# Nanobody variants against an archaeal signal recognition particle 19 kDa protein

The target is the signal recognition particle 19 kDa protein from Candidatus Bathyarchaeota archaeon.

Target sequence: MKLKNRVIVWLVYLDSKRSRRSGRRLPRDIAVDNPKLEELIEAAKKLNLNPEAYPNKAYPRSWWDETGYIIVDKKWPKQELLKKLAEEIAKIRIDKSKMISR

Starting nanobody, numbered sequentially along the chain: EVQLVESGGGLVQPGGSLRLSCAASGRTFSTFSTGWYRQAPGKGRELVAGITNDGGSTGYADSVKGRFTISRDNAKNTLYLQMNSLRPEDTAVYYCAFIEFNYGELHPSRKYYWGQGTLVTVSS

Here is the predicted structure of the unmutated complex.
């Protein structure tokens, strides 16, 4: 088996506007401003992580927001995985800015 | 297994204030995230405000931000909603909710426990 386990990635893990108590797990300067689940899915696909998305789920520390999570292949330690996902979202935003904004 | 009793509803004029309480019994209150929902006649139940089990984070519906304050007292097993600057559109049955999260698997789930509700009427 090339991949041995799967890991849950809550969208809030990557959100620079949230406190760590509310779920953020990256430093704010690496995290993403107001991330969207669709961006996280796209980032995971680009990194070949075989994402499964669950959009109507809420992180317990912010249970009033159904921001969702994905389940992905754990190709890296979890902290590195989160950093790579955040960086890929940033790249996606830059690429879309070049294509949409004129 | 858990019992929730709301109180504090009633008739109030626009611009007035009410404080709702939700008393919990039967299980450890401090293990639950909790919140207030409301249901106006002919409408679905909507979230008003939420709070974490330790009180460290809160969230509000846009329609009540700045007017309503959720709080909890874990020593008294009580959830509160302070409602200020009440408007006719706040008229609804208000329900407290306790939320139990299950994390033992990749597909986390949650279970809701509901009170019977308390009616709030805002009318001149």
């Amino acid at each position: 088996m090339k991949l041995k386990n799967r890991v849950i990635v809550w969208l809030v893990y990557l959100d620079s506007k949230r406190s760590r108590r509310s779920g953020r797990r990256l430093p704010r300067d690496i995290a993403v401003d107001n991330p969207k689940l669709e961006e996280l899915i796209e980032a995971a696909k680009k990194l070949n992580l075989n994402p499964e998305a669950y959009p109507n789920k809420a992180y317990p520390r912010s249970w009033w927001d159904e921001t969702g999570y994905i389940i992905v292949d754990k190709k890296w330690p979890k902290q590195e995985l989160l950093k790579k996902l955040a960086e890929e979202i940033a790249k996606i935003r830059i690429d879309k800015s070049k294509m949409i904004s004129r | 297994e858990v019992q929730l009793v709301e109180s504090g509803g009633g008739l109030v004029q626009p611009g007035g204030s009410l404080r709702l309480s939700c008393a919990a019994s039967g299980r450890t209150f401090s293990t639950f995230s909790t919140g207030w929902y409301r249901q106006a006649p002919g409408k679905g139940r909507e979230l008003v405000a939420g709070i974490t089990n330790d009180g460290g984070s809160t969230g509000y519906a846009d329609s009540v931000k700045g007017r309503f304050t959720i709080s909890r007292d874990n020593a008294k097993n009580t959830l509160y909603l302070q409602m200020n600057s009440l408007r006719p559109e706040d008229t609804a049955v208000y329900y407290c909710a306790f939320i139990e999260f299950n994390y033992g698997e990749l597909h986390p789930s949650r279970k809701y426990y509901w009170g019977q509700g308390t009616l709030v009427t805002v009318s001149s």

Every structure and effect described here was computed, and none rests on a binding measurement.

## 1. F101Y

F101Y in CDR3 left predicted binding essentially unchanged. The phenylalanine lay against target P60 and W63, and tyrosine kept both contacts while adding a hydrogen bond to the backbone of target A58. Binder H107 also gained one to target Y69. Neither bond brought a net benefit, and the starting design remained the running best.

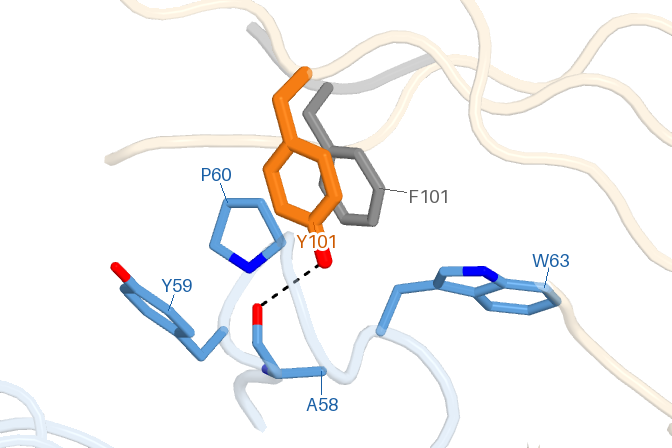
F101Y beside target A58, Y59, P60 and W63, with the old side chain gray, the new one orange and target residues blue. Each close-up shows one of several predicted models, with close polar atoms joined by dashes; only those that persist from model to model count as bonds in the text.

## 2. G59W

With G59W in CDR2, the nanobody was predicted to bind more tightly. Glycine had only grazed target W64, whereas the new indole rested against it, probably burying more of that large hydrophobic side chain. The gain came despite two losses at target W63: its contact with binder Y37 and its backbone hydrogen bond with binder R110. This variant became the running best.

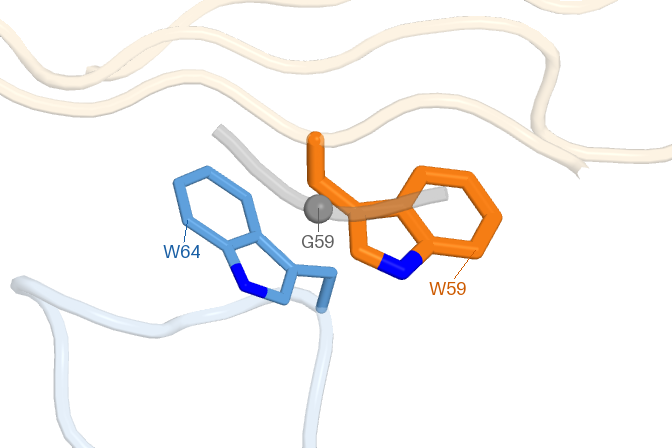
G59W with target W64.

## 3. H107Y

H107Y in CDR3 came out level with the running best. Histidine contacted target Y54, and tyrosine kept that contact, reached target I71 and formed a hydrogen bond to target E52. The added contacts did not register in the outcome, perhaps because the new bond only replaced bonds to water. H107 was retained.

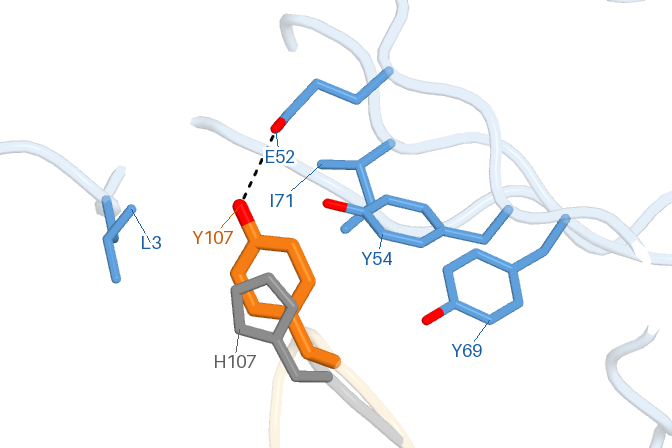
H107Y among target L3, E52, Y54, Y69 and I71.

## 4. T34F

T34F in CDR1 was predicted to impair binding severely. Threonine had made only marginal contact with target W63, and the variant could not be placed reliably on the target. This position usually points into a nanobody's core, so a phenyl ring may have displaced the neighbouring residues that meet W63. The mutation was dropped.

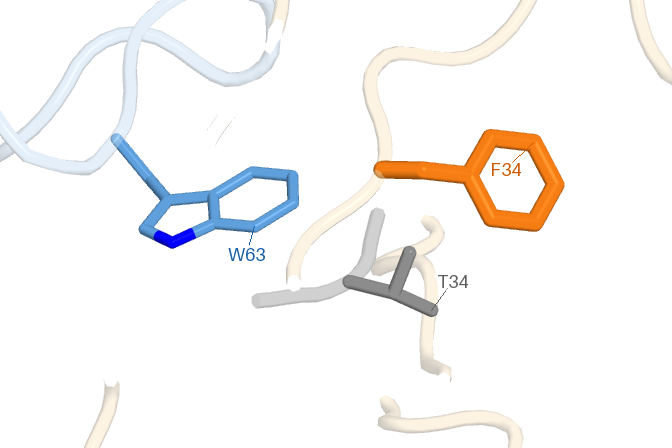
T34F near target W63.

## 5. I51H

I51H in CDR2 was neither superior nor inferior by the score. Both residues formed a backbone hydrogen bond to target W63, an interaction that need not depend on the side chain. Binder L106 lost its contact with target R6 at no evident cost. The running best kept its isoleucine.

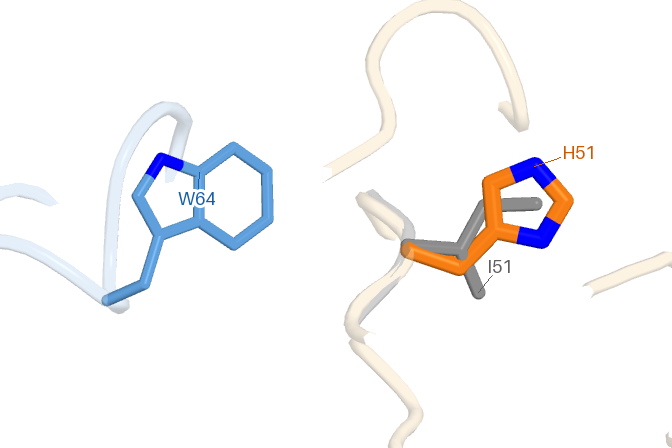
I51H alongside target W64.

## 6. S57Y

The CDR2 mutation S57Y made a poorer predicted binder. Serine had sat against target W64, and with tyrosine the binding geometry became uncertain. There may have been too little room for another ring near W64, which binder W59 already contacted. The variant was set aside.

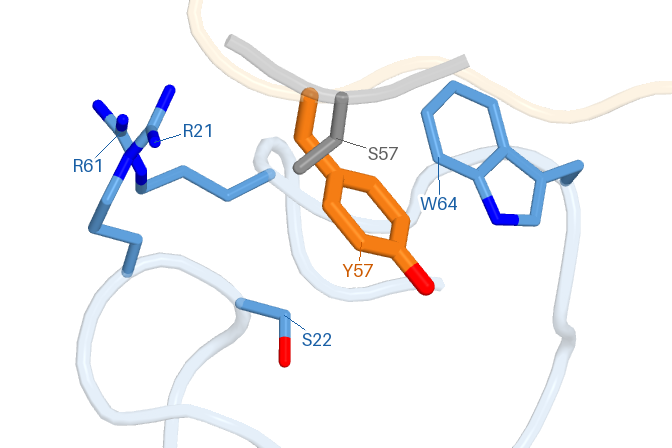
S57Y near target R21, S22, R61 and W64.

## 7. R110Q

R110Q in CDR3 made no appreciable difference to the prediction. Arginine's salt bridge with target E66 gave way to a hydrogen bond between glutamine and the backbone of target A58. Either the two interactions were of similar value or neither contributed much. R110 stayed in place.

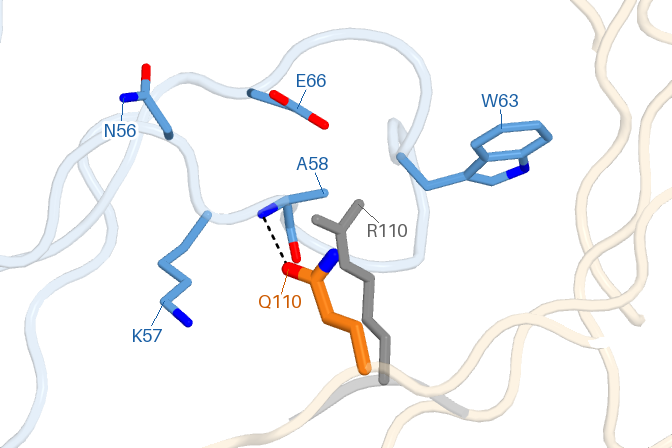
R110Q among target N56, K57, A58, W63 and E66.

## 8. T34P/W59G/L106Y

T34P/W59G/L106Y, with one mutation in each CDR, came out far behind in the prediction. In the running best, T34 skimmed target W63, W59 covered target W64, and L106 lay along R6, V7 and I71 on the target's strands. The variant had no dependable binding mode and was discarded.

Reverting to glycine presumably gave up the earlier gain, but the starting design had docked with glycine there. Proline may also have distorted the backbone at 34, or tyrosine may have crowded the strands, though these effects could not be separated.

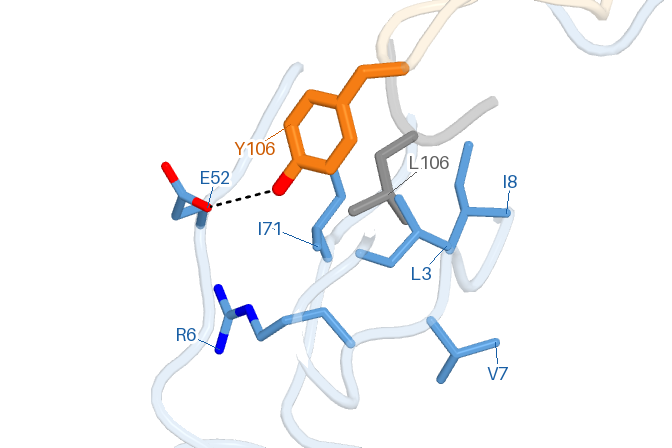
L106Y with target L3, R6, V7, I8, E52 and I71.

## 9. S33H/S57G

S33H/S57G was superior by the score and became the running best. In CDR1, serine had contacted only target W63, while histidine also reached target P60, offering a flat face to the proline ring. In CDR2, glycine gave up the serine's close contact with target W64 and merely brushed that residue and target R61. Framework Y37 of the binder regained its contact with W63.

Fuller coverage of P60 and W63 was a plausible source of the gain. However, glycine may also have eased crowding at 57, consistent with tyrosine's poor showing there, so neither mutation could take sole credit.

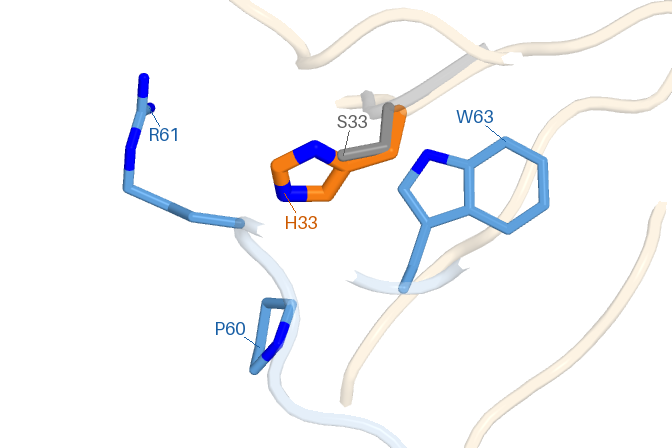
S33H beside target P60, R61 and W63.

## 10. T34S/G56H/Y112D

Together, T34S/G56H/Y112D were predicted to improve binding, and all three were carried forward. The clearest new contact was in CDR2, where glycine had scarcely reached target R21 and R61 and histidine now lay against R21. An imidazole can stack on an arginine's guanidinium group, which may have helped, although G56H was not tested alone.

Serine at 34 stayed small and kept the same faint contact with target W63. In CDR3, Y112 had only brushed W63, and aspartate made no persistent contact with the target. The salt bridge from binder R110 to target E66 disappeared, again suggesting that it was dispensable.

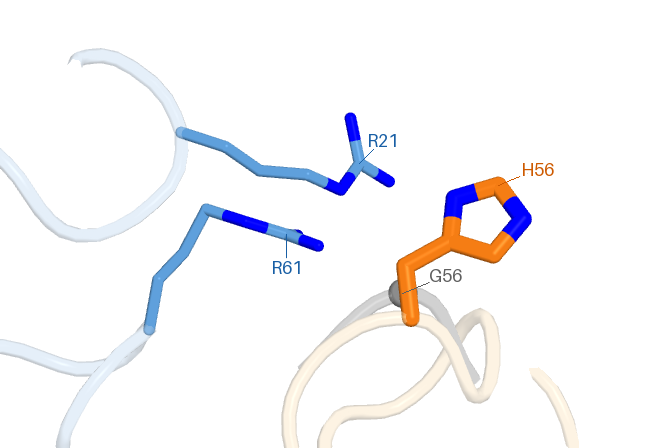
G56H next to target R21 and R61.

## 11. S34N/G35R/L106F

S34N/G35R/L106F was predicted to bind far more weakly and was not kept. S34 and G35 in CDR1 had been at the fringe of target W63, while L106 in CDR3 contacted target R6, V7 and I71. No well-defined complex emerged for the variant. All three side chains grew, and a long, charged arginine so close to W63 looked especially hard to accommodate, but any of them could have been responsible.

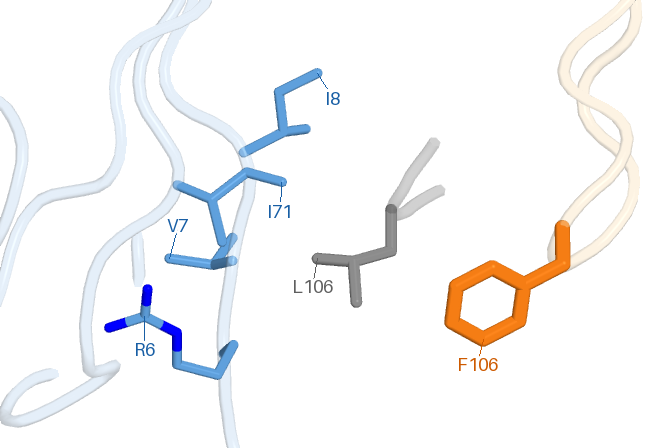
L106F by target R6, V7, I8 and I71, with the variant laid onto the earlier design's pose.

## 12. Y103M

Y103M in CDR3 gave a better predicted binder. Tyrosine had contacted target P60, and methionine held that contact while adding target W10. Its flexible, nonpolar chain probably fitted between the two better than a rigid ring could, and methionine sulfur often interacts well with aromatic faces. The variant took over as the running best.

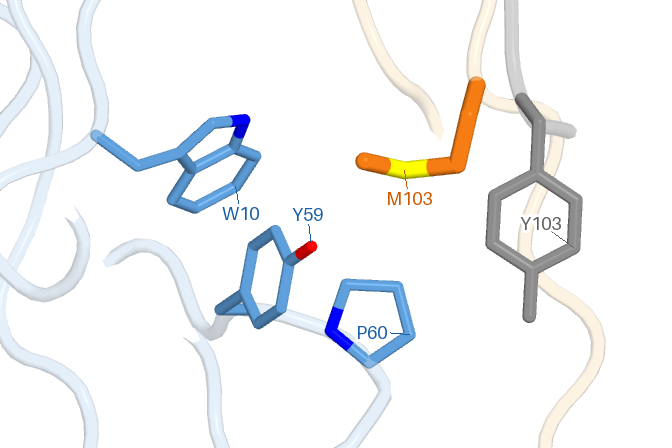
Y103M with target W10, Y59 and P60.

## 13. F101S

Predicted binding was greatly impaired by F101S. The CDR3 phenylalanine had spanned target P60 and W63, and with serine the model no longer settled on a credible complex. Since tyrosine had been tolerated here, the likely cause was the loss of the ring's broad hydrophobic surface rather than the arrival of a hydroxyl. F101 was retained.

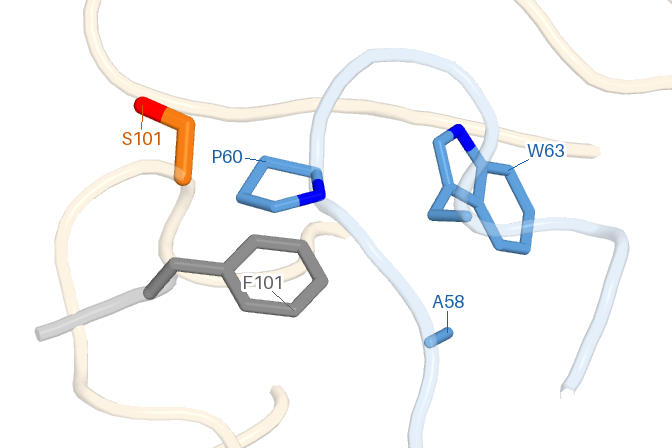
F101S near target A58, P60 and W63, with the variant superimposed on the earlier design's pose.

## 14. W59L/L106F

W59L/L106F was markedly inferior by the score and was rejected. W59 had rested on target W64 and L106 on target R6, V7 and I71, but the variant's placement was too uncertain to assign new contacts. Leucine at 59 offered less surface than the indole, and phenylalanine at 106 may have been too broad for the strands. Every variant with an aromatic residue at 106 had fared badly, though always with other mutations present.

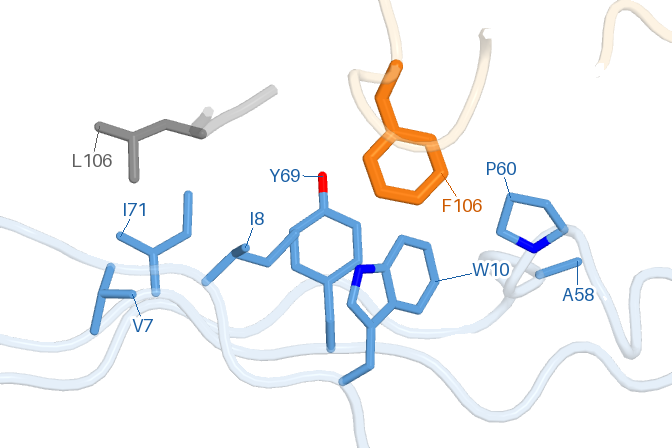
L106F among target V7, I8, W10, A58, P60, Y69 and I71, with the variant laid onto the earlier design's pose.

## 15. I51V

I51V in CDR2 was predicted to bind about as tightly as the running best and was not adopted. Valine preserved the backbone hydrogen bond to target W63, as histidine had. The similar results with three different side chains suggested that this position contributed mainly through its main chain.

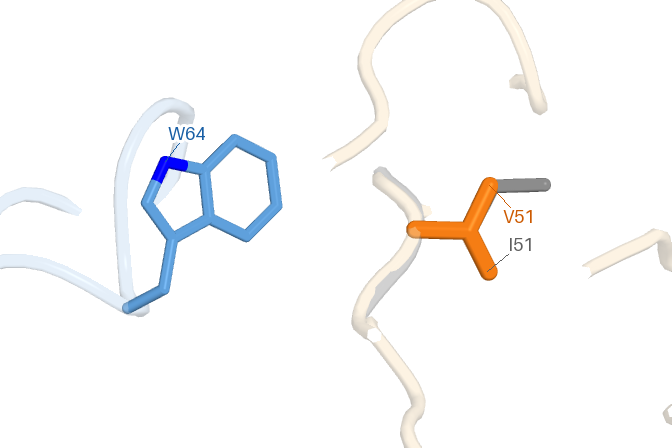
I51V alongside target W64.

## 16. S34Y/T52I/F101I

The combination S34Y/T52I/F101I was a much poorer predicted binder and went no further. Beforehand, S34 had lightly touched target W63, T52 in CDR2 had contacted target R61 and W64, and F101 had covered target P60 and W63. The variant lacked a trustworthy docked structure. It both added bulk at 34 and removed the ring at 101, two kinds of change that had each been damaging alone, so little could be concluded about T52I.

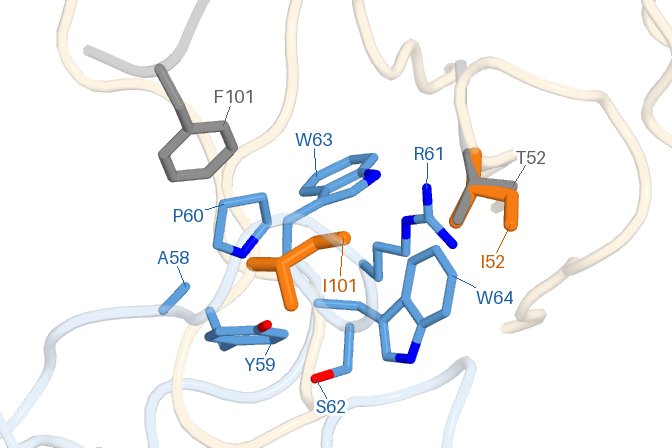
F101I and T52I with target A58, Y59, P60, R61, S62, W63 and W64, the variant superimposed on the earlier design's pose.

## 17. F101G/E105R

F101G/E105R, both in CDR3, fell far behind in the prediction and was discarded. F101 had lain across target P60 and W63, whereas E105 had hardly touched target I8. The variant's position on the target was unresolved. Judging by F101S, losing the ring was probably enough to explain the result, although the charge reversal at 105 may have contributed.

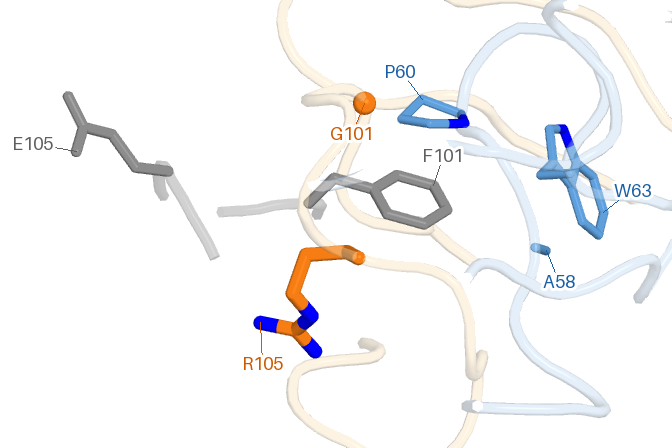
F101G/E105R with target A58, P60 and W63, the variant laid onto the earlier design's pose.

## The best design

The best design overall was variant 12, carrying S33H/T34S/G56H/S57G/G59W/Y103M/Y112D. It came out far ahead of the starting nanobody in the prediction, and its interface was modelled with confidence.

Final sequence: EVQLVESGGGLVQPGGSLRLSCAASGRTFSTFHSGWYRQAPGKGRELVAGITNDGHGTWYADSVKGRFTISRDNAKNTLYLQMNSLRPEDTAVYYCAFIEFNMGELHPSRKDYWGQGTLVTVSS

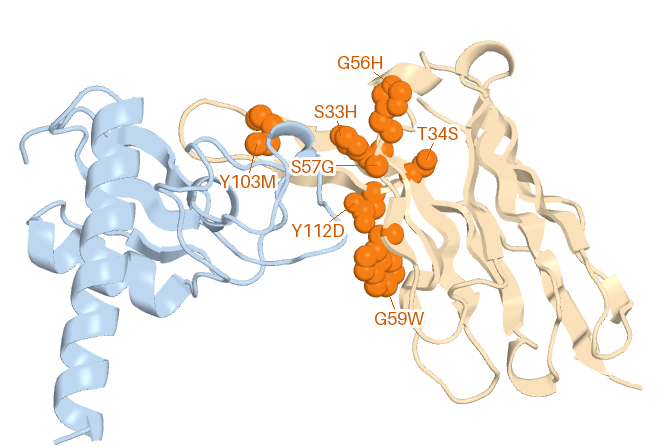
The whole final complex, with the target pale blue, the binder pale orange and the side chains that differ from the start as orange spheres.

## What the predictions favored

The predictions favored close, largely hydrophobic coverage of the target loop carrying P60, W63 and W64. Binder H33, Y37, L47, I99 and F101 surrounded W63, with H33 and F101 also meeting P60, while L47, T52 and W59 contacted W64. Position 101 appeared to need an aromatic ring, either phenylalanine or tyrosine. Tryptophan was preferred to glycine at 59, and position 51 supplied a backbone hydrogen bond with little regard to the side chains tried.

On the target's strands, the favored design used nonaromatic, nonpolar residues: M103 bridged target W10 and P60, L106 met target R6, V7 and I71, and P108 met target I8, W10 and Y69. At the helix, binder D54 formed a salt bridge with target R21, and H56 lay against the same arginine.

The predictions argued against bulk at binder positions 34 and 57, where threonine or serine and serine or glycine, respectively, were accommodated, and against removing the ring at 101. Arginine at 35 and aromatic residues at 106 were suspect, but only on the evidence of combined mutations. New hydrogen bonds from 101, 107 and 110 brought no net predicted gain, whereas every improved variant added side-chain contact with target W64, P60, R21 or W10.